# Side-chain replacements in a nanobody against a STAS domain protein

The target is a STAS domain-containing protein from Armatimonadota, and the sequence used may represent a single domain of it.

Target sequence: MYLLSLHEDRSLIEASLGGRVTADEVSVLLDEIDEIVDQFESQGFSLLIDHSLAKTMDQHARAQLADLKDACLSRGAMKIVTVVASDEEVARNVNERFHWAMEGREQYVLDSSRIEWPATKVARTSLAA

The binder is a nanobody of 119 residues.

Starting design: QVQLVESGGGLVQPGGSLRLSCAASGSISSIFLMGWYRQAPGEQRESVASMLDDGKTDYADSVKGRFTISRDNAKNTVALQMNSLKPEDTAVYYCHAVLRDGLIFDPYWGQGTQVTVSS

A model of the two together, with the target as the first chain:
Amino acid sequence: MYLLSLHEDRSLIEASLGGRVTADEVSVLLDEIDEIVDQFESQGFSLLIDHSLAKTMDQHARAQLADLKDACLSRGAMKIVTVVASDEEVARNVNERFHWAMEGREQYVLDSSRIEWPATKVARTSLAA
Amino acid sequence: QVQLVESGGGLVQPGGSLRLSCAASGSISSIFLMGWYRQAPGEQRESVASMLDDGKTDYADSVKGRFTISRDNAKNTVALQMNSLKPEDTAVYYCHAVLRDGLIFDPYWGQGTQVTVSS
Repeated sequence: MYLLSLHEDRSLIEASLGGRVTADEVSVLLDEIDEIVDQFESQGFSLLIDHSLAKTMDQHARAQLADLKDACLSRGAMKIVTVVASDEEVARNVNERFHWAMEGREQYVLDSSRIEWPATKVARTSLAA
Repeated sequence: QVQLVESGGGLVQPGGSLRLSCAASGSISSIFLMGWYRQAPGEQRESVASMLDDGKTDYADSVKGRFTISRDNAKNTVALQMNSLKPEDTAVYYCHAVLRDGLIFDPYWGQGTQVTVSS
């Protein structure tokens, strides 16, 4: 299962994955993210993916998640932060995706509470002003 | 703020050996991972070897038994001993370090050193 949240003030898409994560769920998640990203077409966005509480994520689900990250980076993601459950997962992900980590576009953490997100201003006109 | 400096690349004949070395300097909190990646012309970069701060190693299948990674945690250095070199090992080799600050991990990369295996 997953939860998807949009934080418009920071142009941040937050996806939390739990339980048994399947490739089909990740594919549906990508479709929903694509719809949201269409709204950011001329502006950057950031992505937080938290699967630290997932019970299982097999090789197919991990591959689909890598495809999701690649798609988001191609669509203008300024930064993708992934919250993982262990040091071994950090090492594996950095090794597998080092070219994005080198460019500061991907980061792997055990906790997201201290992450500073790139600034993106979305000018919104107040109707009551 | 953190710099990685590689040395030891060069030209060698097939079957030869080289030793790469890398030193990390600057504002170093804790080094979780040090390792080596390589990129050959027209190919994607690939992990070659890495070592965690607890000594656990990981090697690409193509280099197992031929390459040996070592770390000196007191000096913040990593080395790669490359034996029985083949033309397919020709690439730019990059030193890599992942620094740990609590629950956040920050990767750093060197500028790379060329290794050429040619008869």

The site comprises a helical stretch of the target from Asp87 to Glu103, a strand from Gln107 to Val109, and the loop residues Leu110, Asp111 and Arg114. The nanobody meets it with all three CDR loops and part of its framework. Numbering is sequential along each chain and follows no antibody scheme.

Every complex described here is modeled, and every outcome is a prediction rather than a measurement. Each mutant is built on and compared with the current lead, initially the starting design.

## L103H and F105Y

This mutant ranks lower than the starting design. In the original CDR3, Leu103 lies against target Leu110 and Asp111 and forms a backbone-to-backbone hydrogen bond with Leu110, while Phe105 rests on target Val90 and Leu110. Both replacements bring polar groups to these largely hydrophobic contacts. The mutant has no reliable modeled position, and either change could be responsible.

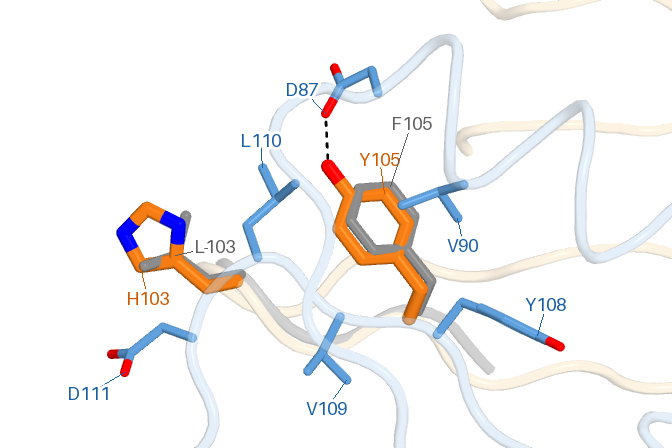
L103H and F105Y near target Val90, Leu110 and Asp111, with old side chains in gray, new ones in orange and target residues in blue. Here and below, any dashes link polar atoms that lie close in one sampled model; the text goes by what most predictions agree on, which may be fewer bonds.

## F32Y and S50N

With F32Y and S50N, the nanobody is far less likely to bind, by the model. Phe32 in CDR1 covers target Asp87, Val90 and Ala91, and Ser50 in CDR2 only grazes target Asn95. Both new side chains are larger, so crowding is plausible, but the mutant's placement is too uncertain to tell.

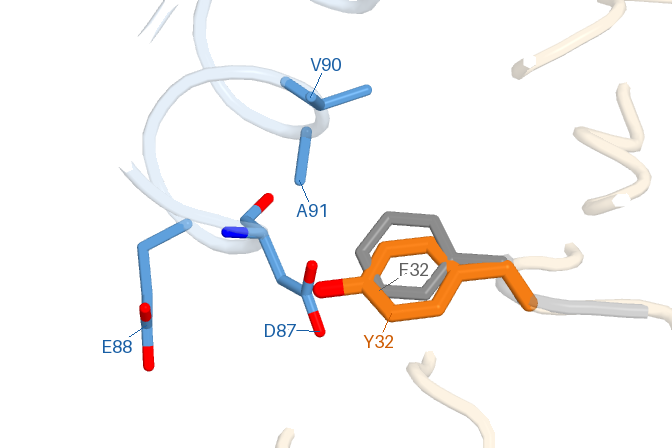
F32Y laid onto the earlier design's pose, near target Asp87, Glu88, Val90 and Ala91.

## F32P and L103V

The mutant carrying F32P and L103V ranks about level with the current lead. Pro32 keeps only the contact with target Asp87, whereas Val103 retains everything leucine did. Elsewhere, binder Tyr37 gains a hydrogen bond to the backbone of target Asn95, and binder Leu52 reaches target Glu88. However, binder Asp106 loses its hydrogen bond to target Gln107, and binder Asp53 comes near the like-charged target Asp87. Gains and losses may cancel, and the current lead stays.

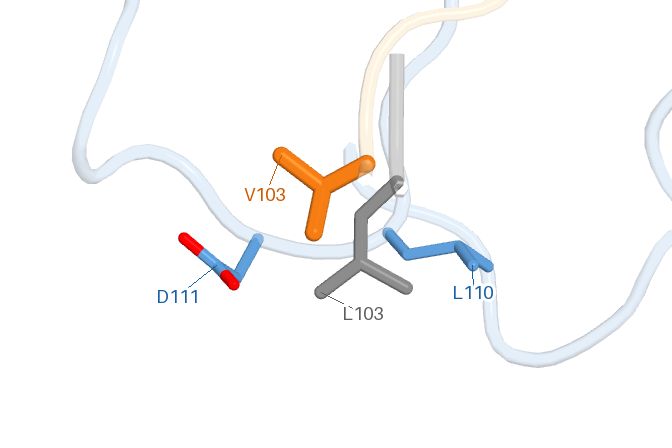
L103V beside target Leu110 and Asp111.

## L103W and F105Q

Combining L103W with F105Q gives a design that is far inferior by the score. Tryptophan adds bulk where binder Leu103 meets target Leu110 and Asp111, and glutamine puts a polar amide in place of the ring against target Val90 and Leu110. Either could disturb CDR3, and no dependable arrangement of the complex emerges.

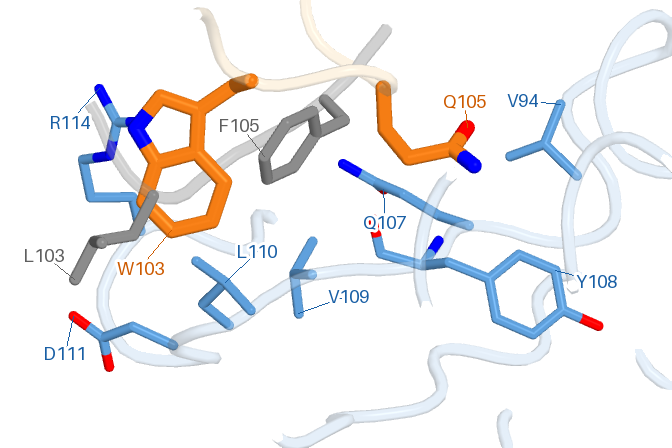
L103W and F105Q near the target segment from Gln107 to Asp111, with Val94 and Arg114.

## L33V and F105Y

This pair is expected to make a much weaker binder. Valine shortens the CDR1 side chain that touches target Ala91, and tyrosine adds a hydroxyl to the ring lying on target Val90 and Leu110. The model cannot place the mutant with confidence. Both mutants containing Tyr105 fall behind, which casts suspicion on the hydroxyl, although neither tests it alone.

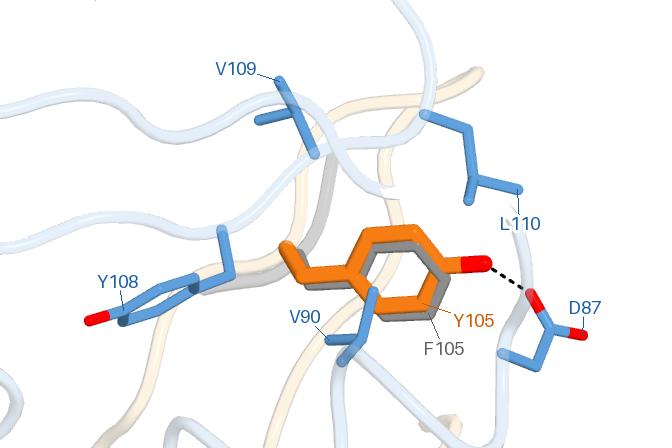
F105Y near target Asp87, Val90 and Leu110.

## F105S

On its own, F105S ranks lower than the current lead. Serine is too small and polar to fill the space that phenylalanine occupies against target Val90 and Leu110, and the binding geometry becomes uncertain. This isolated replacement suggests that the ring helps anchor CDR3 between the target's helix and its loop.

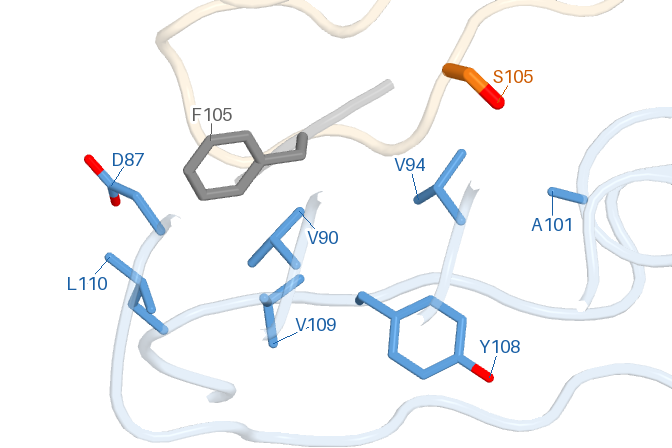
F105S laid onto the earlier design's pose, near target Val90, Val94 and Leu110.

## F32W and I104V

The model finds the F32W and I104V mutant less likely to bind. Tryptophan enlarges the binder ring over target Asp87, Val90 and Ala91, while valine trims the side chain touching target Val109 and Arg114. Crowding at one position or lost contact at the other could explain the result, but there is no trustworthy pose to separate them.

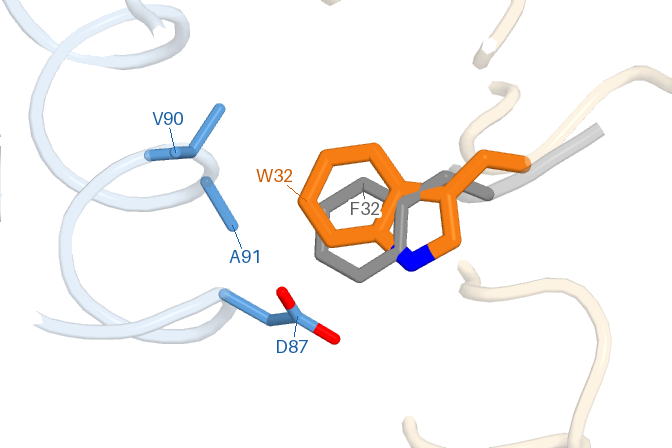
F32W beside target Asp87, Val90 and Ala91.

## K56R and L103S

Together, K56R and L103S rank higher, and the mutant becomes the current lead. In CDR2, Lys56 hardly reaches target Glu88, but the longer Arg56 forms a salt bridge with it. Ser103 preserves the backbone hydrogen bond to target Leu110 and the contacts with Leu110 and Asp111, so these do not require leucine. Binder Asp101 also gains a salt bridge with target Arg114. Better charge pairing is a reasonable explanation, though the credit cannot be divided between the replacements.

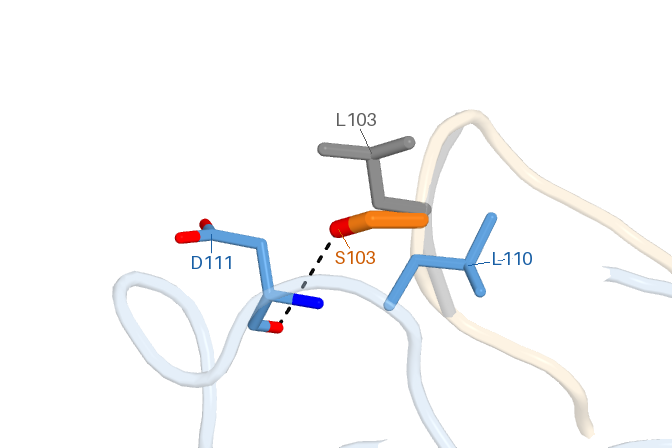
L103S beside target Leu110 and Asp111.

## I28V and L52T

Adding I28V and L52T yields a mutant that is superior by the score, and both are carried forward. Position 28 in CDR1 makes no steady target contact with either side chain. In CDR2, Thr52 only brushes target Ala91, which leucine contacted more fully, and binder Arg56 switches its salt bridge from target Glu88 to Asp87. These contacts do not explain the gain.

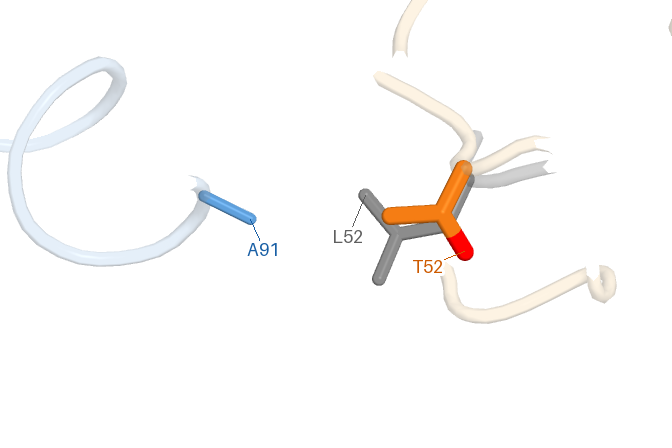
L52T beside target Ala91.

## F32L

F32L leaves the ranking essentially unchanged and is not kept. Phe32 in the current lead touches target Asp87 and Ala91, and leucine reaches Val90 as well. Binder Val98 and Pro107 gain contacts with target Val94 and Ala101, respectively, but binder Arg56 loses its salt bridge to Asp87. An aromatic ring appears unnecessary at position 32.

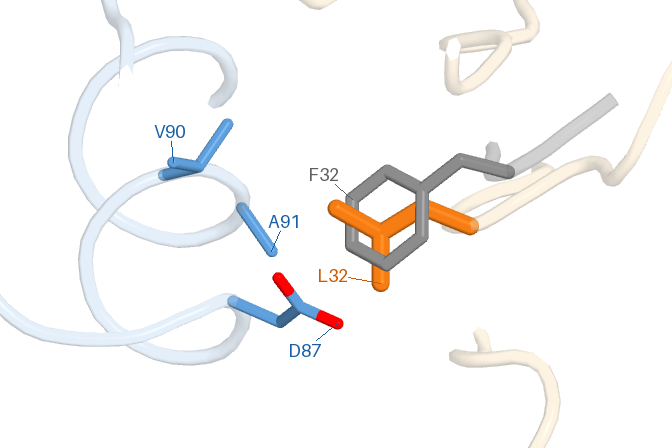
F32L beside target Asp87, Val90 and Ala91.

## L33I

The L33I mutant is expected to be a stronger binder and takes over as the current lead. By this stage, binder Leu33 only skims target Val94 and Asn95, whereas isoleucine settles against Ala91. Binder His96 and Pro107 also gain contact with target Met102. Isoleucine is the same size as leucine but branches closer to the backbone, a shape that may seat the nanobody better along the helices.

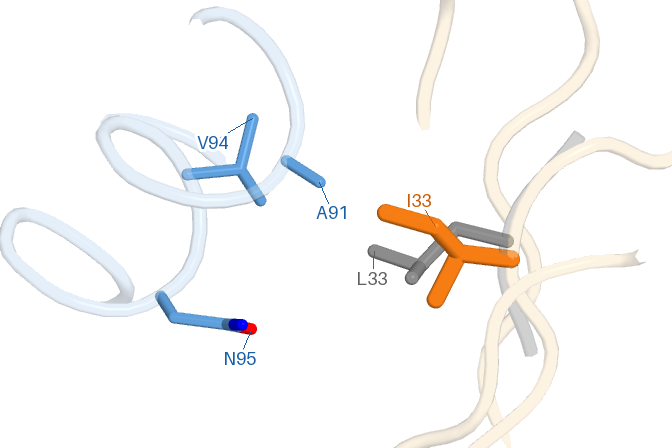
L33I near target Ala91, Val94 and Asn95.

## D58Y and D106R

With D58Y and D106R, the design is more likely to bind, by the model, and both replacements stay. Tyr58 in CDR2 lies against target Asn95, as aspartate did, but offers a broader, uncharged surface. In CDR3, Asp106 has only a marginal contact with target Gln107, and Arg106 sits near the like-charged target Arg114. Binder Ile104 also loses contact with target Val109. Reducing negative charge may suit this acidic target, but the local contacts give no clear reason for the gain.

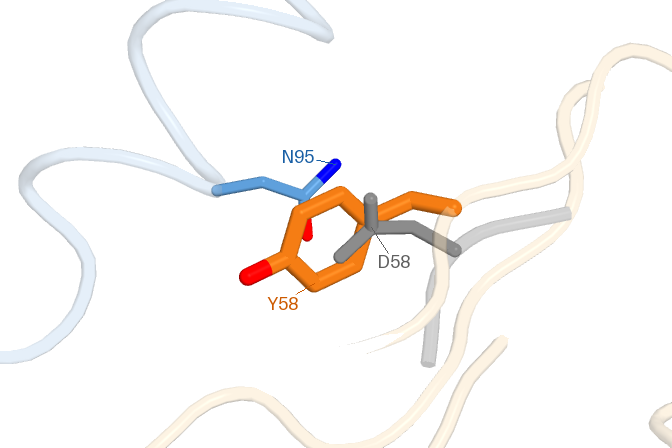
D58Y beside target Asn95.

## V98T and P107G

This mutant ranks far lower than the current lead. Binder Val98 makes slight contact with target Val94, and binder Pro107 rests on target Met102. Threonine adds polarity, while glycine removes both the proline ring and its restraint on the backbone. A looser CDR3 could explain why the model finds no convincing placement, but neither replacement is tested alone.

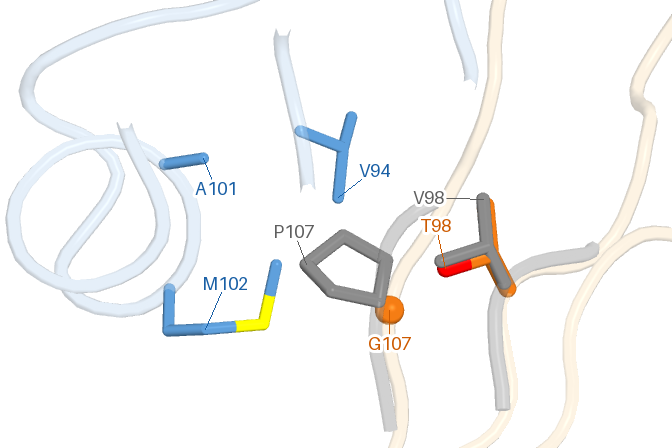
V98T and P107G near target Val94, Ala101 and Met102.

## Y58L and Y108F

The combination of Y58L and Y108F is markedly inferior by the score. Leucine removes the binder ring lying against target Asn95, and phenylalanine drops the hydroxyl from a CDR3 residue at the edge of target Met102. Both sacrifice hydrogen-bonding capacity, but the mutant's pose is unreliable and the cause remains open.

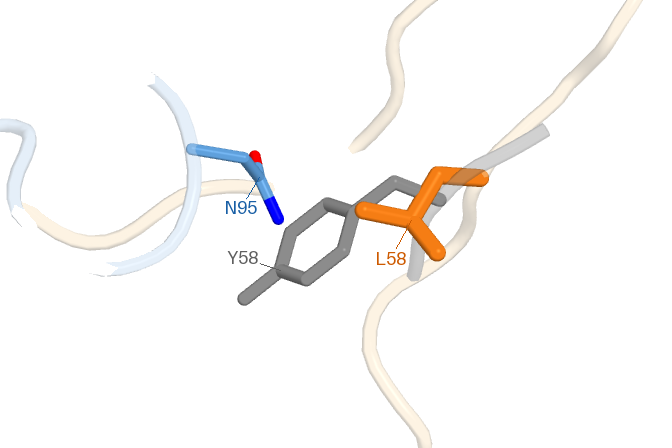
Y58L beside target Asn95.

## R56Y

R56Y is predicted to give a weaker binder. In the current lead, Arg56 lies against target Glu88 and forms a salt bridge with it. Neutral tyrosine cannot form that bridge and scarcely reaches Glu88, and binder His96 also loses contact with target Met102. This single replacement supports the value of a long, positive side chain here.

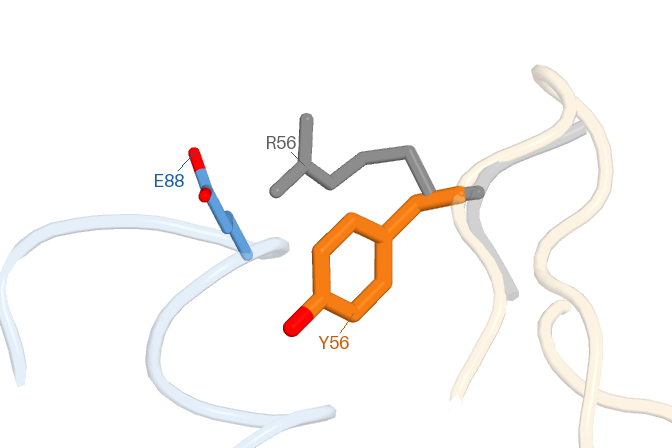
R56Y beside target Glu88.

## F32V and S103A

By the model, F32V with S103A is much less likely to bind. Valine shrinks the binder side chain against target Asp87 and Ala91. Ser103 in the current lead hydrogen-bonds to the backbone of target Asp111, and alanine lacks its hydroxyl. No well-defined pose remains. Proline at 32 and valine at 103 are tolerated together in an earlier design, so neither a smaller residue nor a missing hydroxyl is a complete explanation.

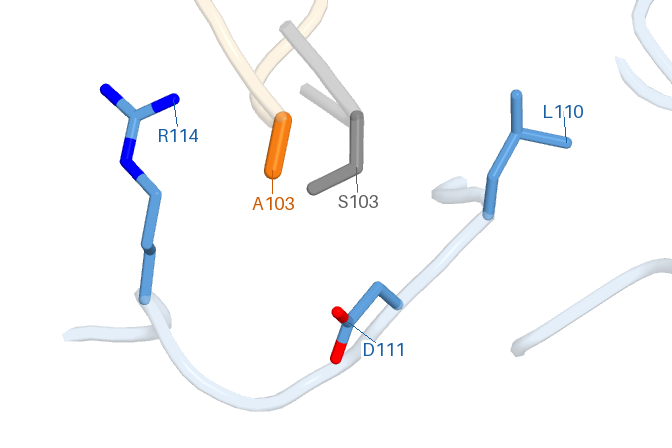
S103A laid onto the earlier design's pose, near target Leu110, Asp111 and Arg114.

## S103D

The S103D mutant is comparable by the score, so serine stays. Binder Asp103 gives up the hydrogen bond to the backbone of target Asp111 and brings a like charge close to that residue. It nevertheless keeps the backbone bond to target Leu110 and the contacts with both residues, suggesting that the main chain does much of the work here.

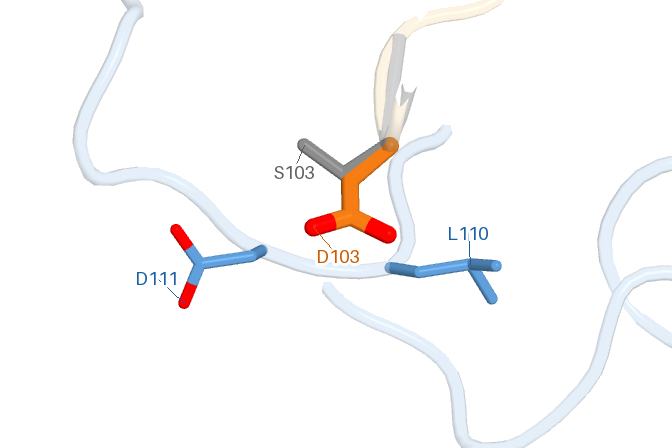
S103D beside target Leu110 and Asp111.

## D101N and F105K

Pairing D101N with F105K makes the mutant rank far lower. Binder Asp101 engages target Arg114 through a salt bridge and a backbone hydrogen bond, and asparagine removes the charge that the bridge needs. Lysine puts a charge where Phe105 meets the hydrophobic target Val90 and Leu110. The model cannot settle on a pose, and both changes are plausible causes.

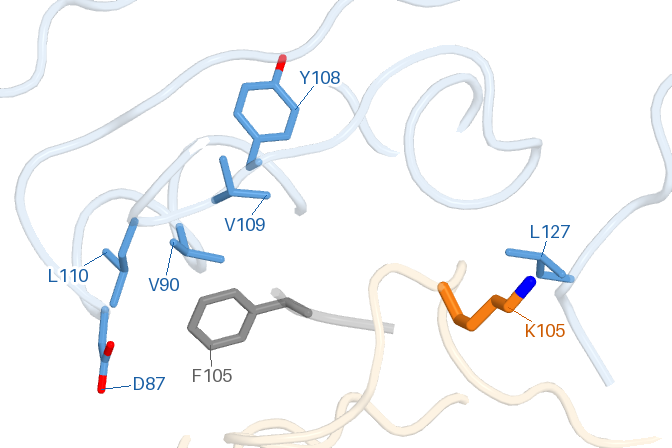
F105K laid onto the earlier design's pose, near target Val90, Tyr108 and Leu110.

## The best design and what the target favors

The best design carries I28V, L33I, L52T, K56R, D58Y, L103S and D106R. It ranks far higher than the starting design, and its interface is predicted with confidence.

Final design: QVQLVESGGGLVQPGGSLRLSCAASGSVSSIFIMGWYRQAPGEQRESVASMTDDGRTYYADSVKGRFTISRDNAKNTVALQMNSLKPEDTAVYYCHAVLRDGSIFRPYWGQGTQVTVSS

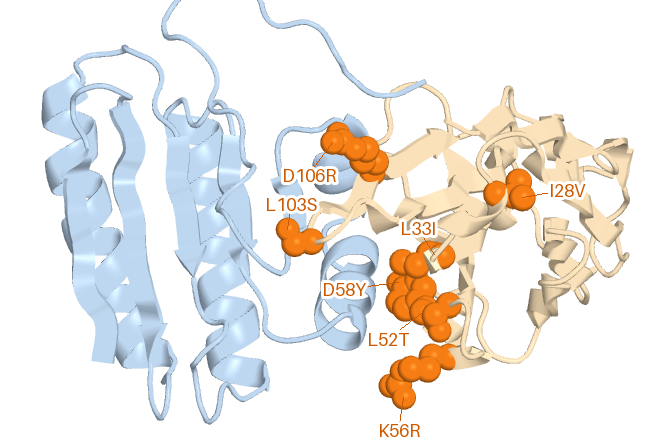
The whole final complex, with the target in pale blue, the binder in pale orange and side chains that differ from the start as orange spheres.

The predictions favor hydrophobic contact along the target's helices. Binder Phe105 covers target Val90 and Leu110, and every mutant that replaces it ranks lower. Target Ala91 is met by binder Ile33, which outranks leucine, and by Phe32, where leucine does about as well. Target Phe98 and Met102 are covered by binder Tyr37, Arg45 and His96, with Pro107 and Trp109 adding to the Met102 contact, although the framework's contribution is untested.

Around this core, the modeled interface pairs binder Arg56 with target Glu88, Arg100 with Asp87, and Asp101 with Arg114. Of these, only Arg56 is tested alone. Target Asn95 takes hydrogen bonds from binder Ser47 and Ser50 and lies against Tyr58. Binder position 103 holds a backbone bond to target Leu110 with leucine, valine, serine or aspartate.

The predictions argue most directly against a small polar residue at binder position 105 and against trading Arg56 for neutral tyrosine. On the less certain evidence of paired replacements, they also disfavor other polar or charged residues at 105, larger rings at 32, aromatic residues at 103 and glycine in place of Pro107.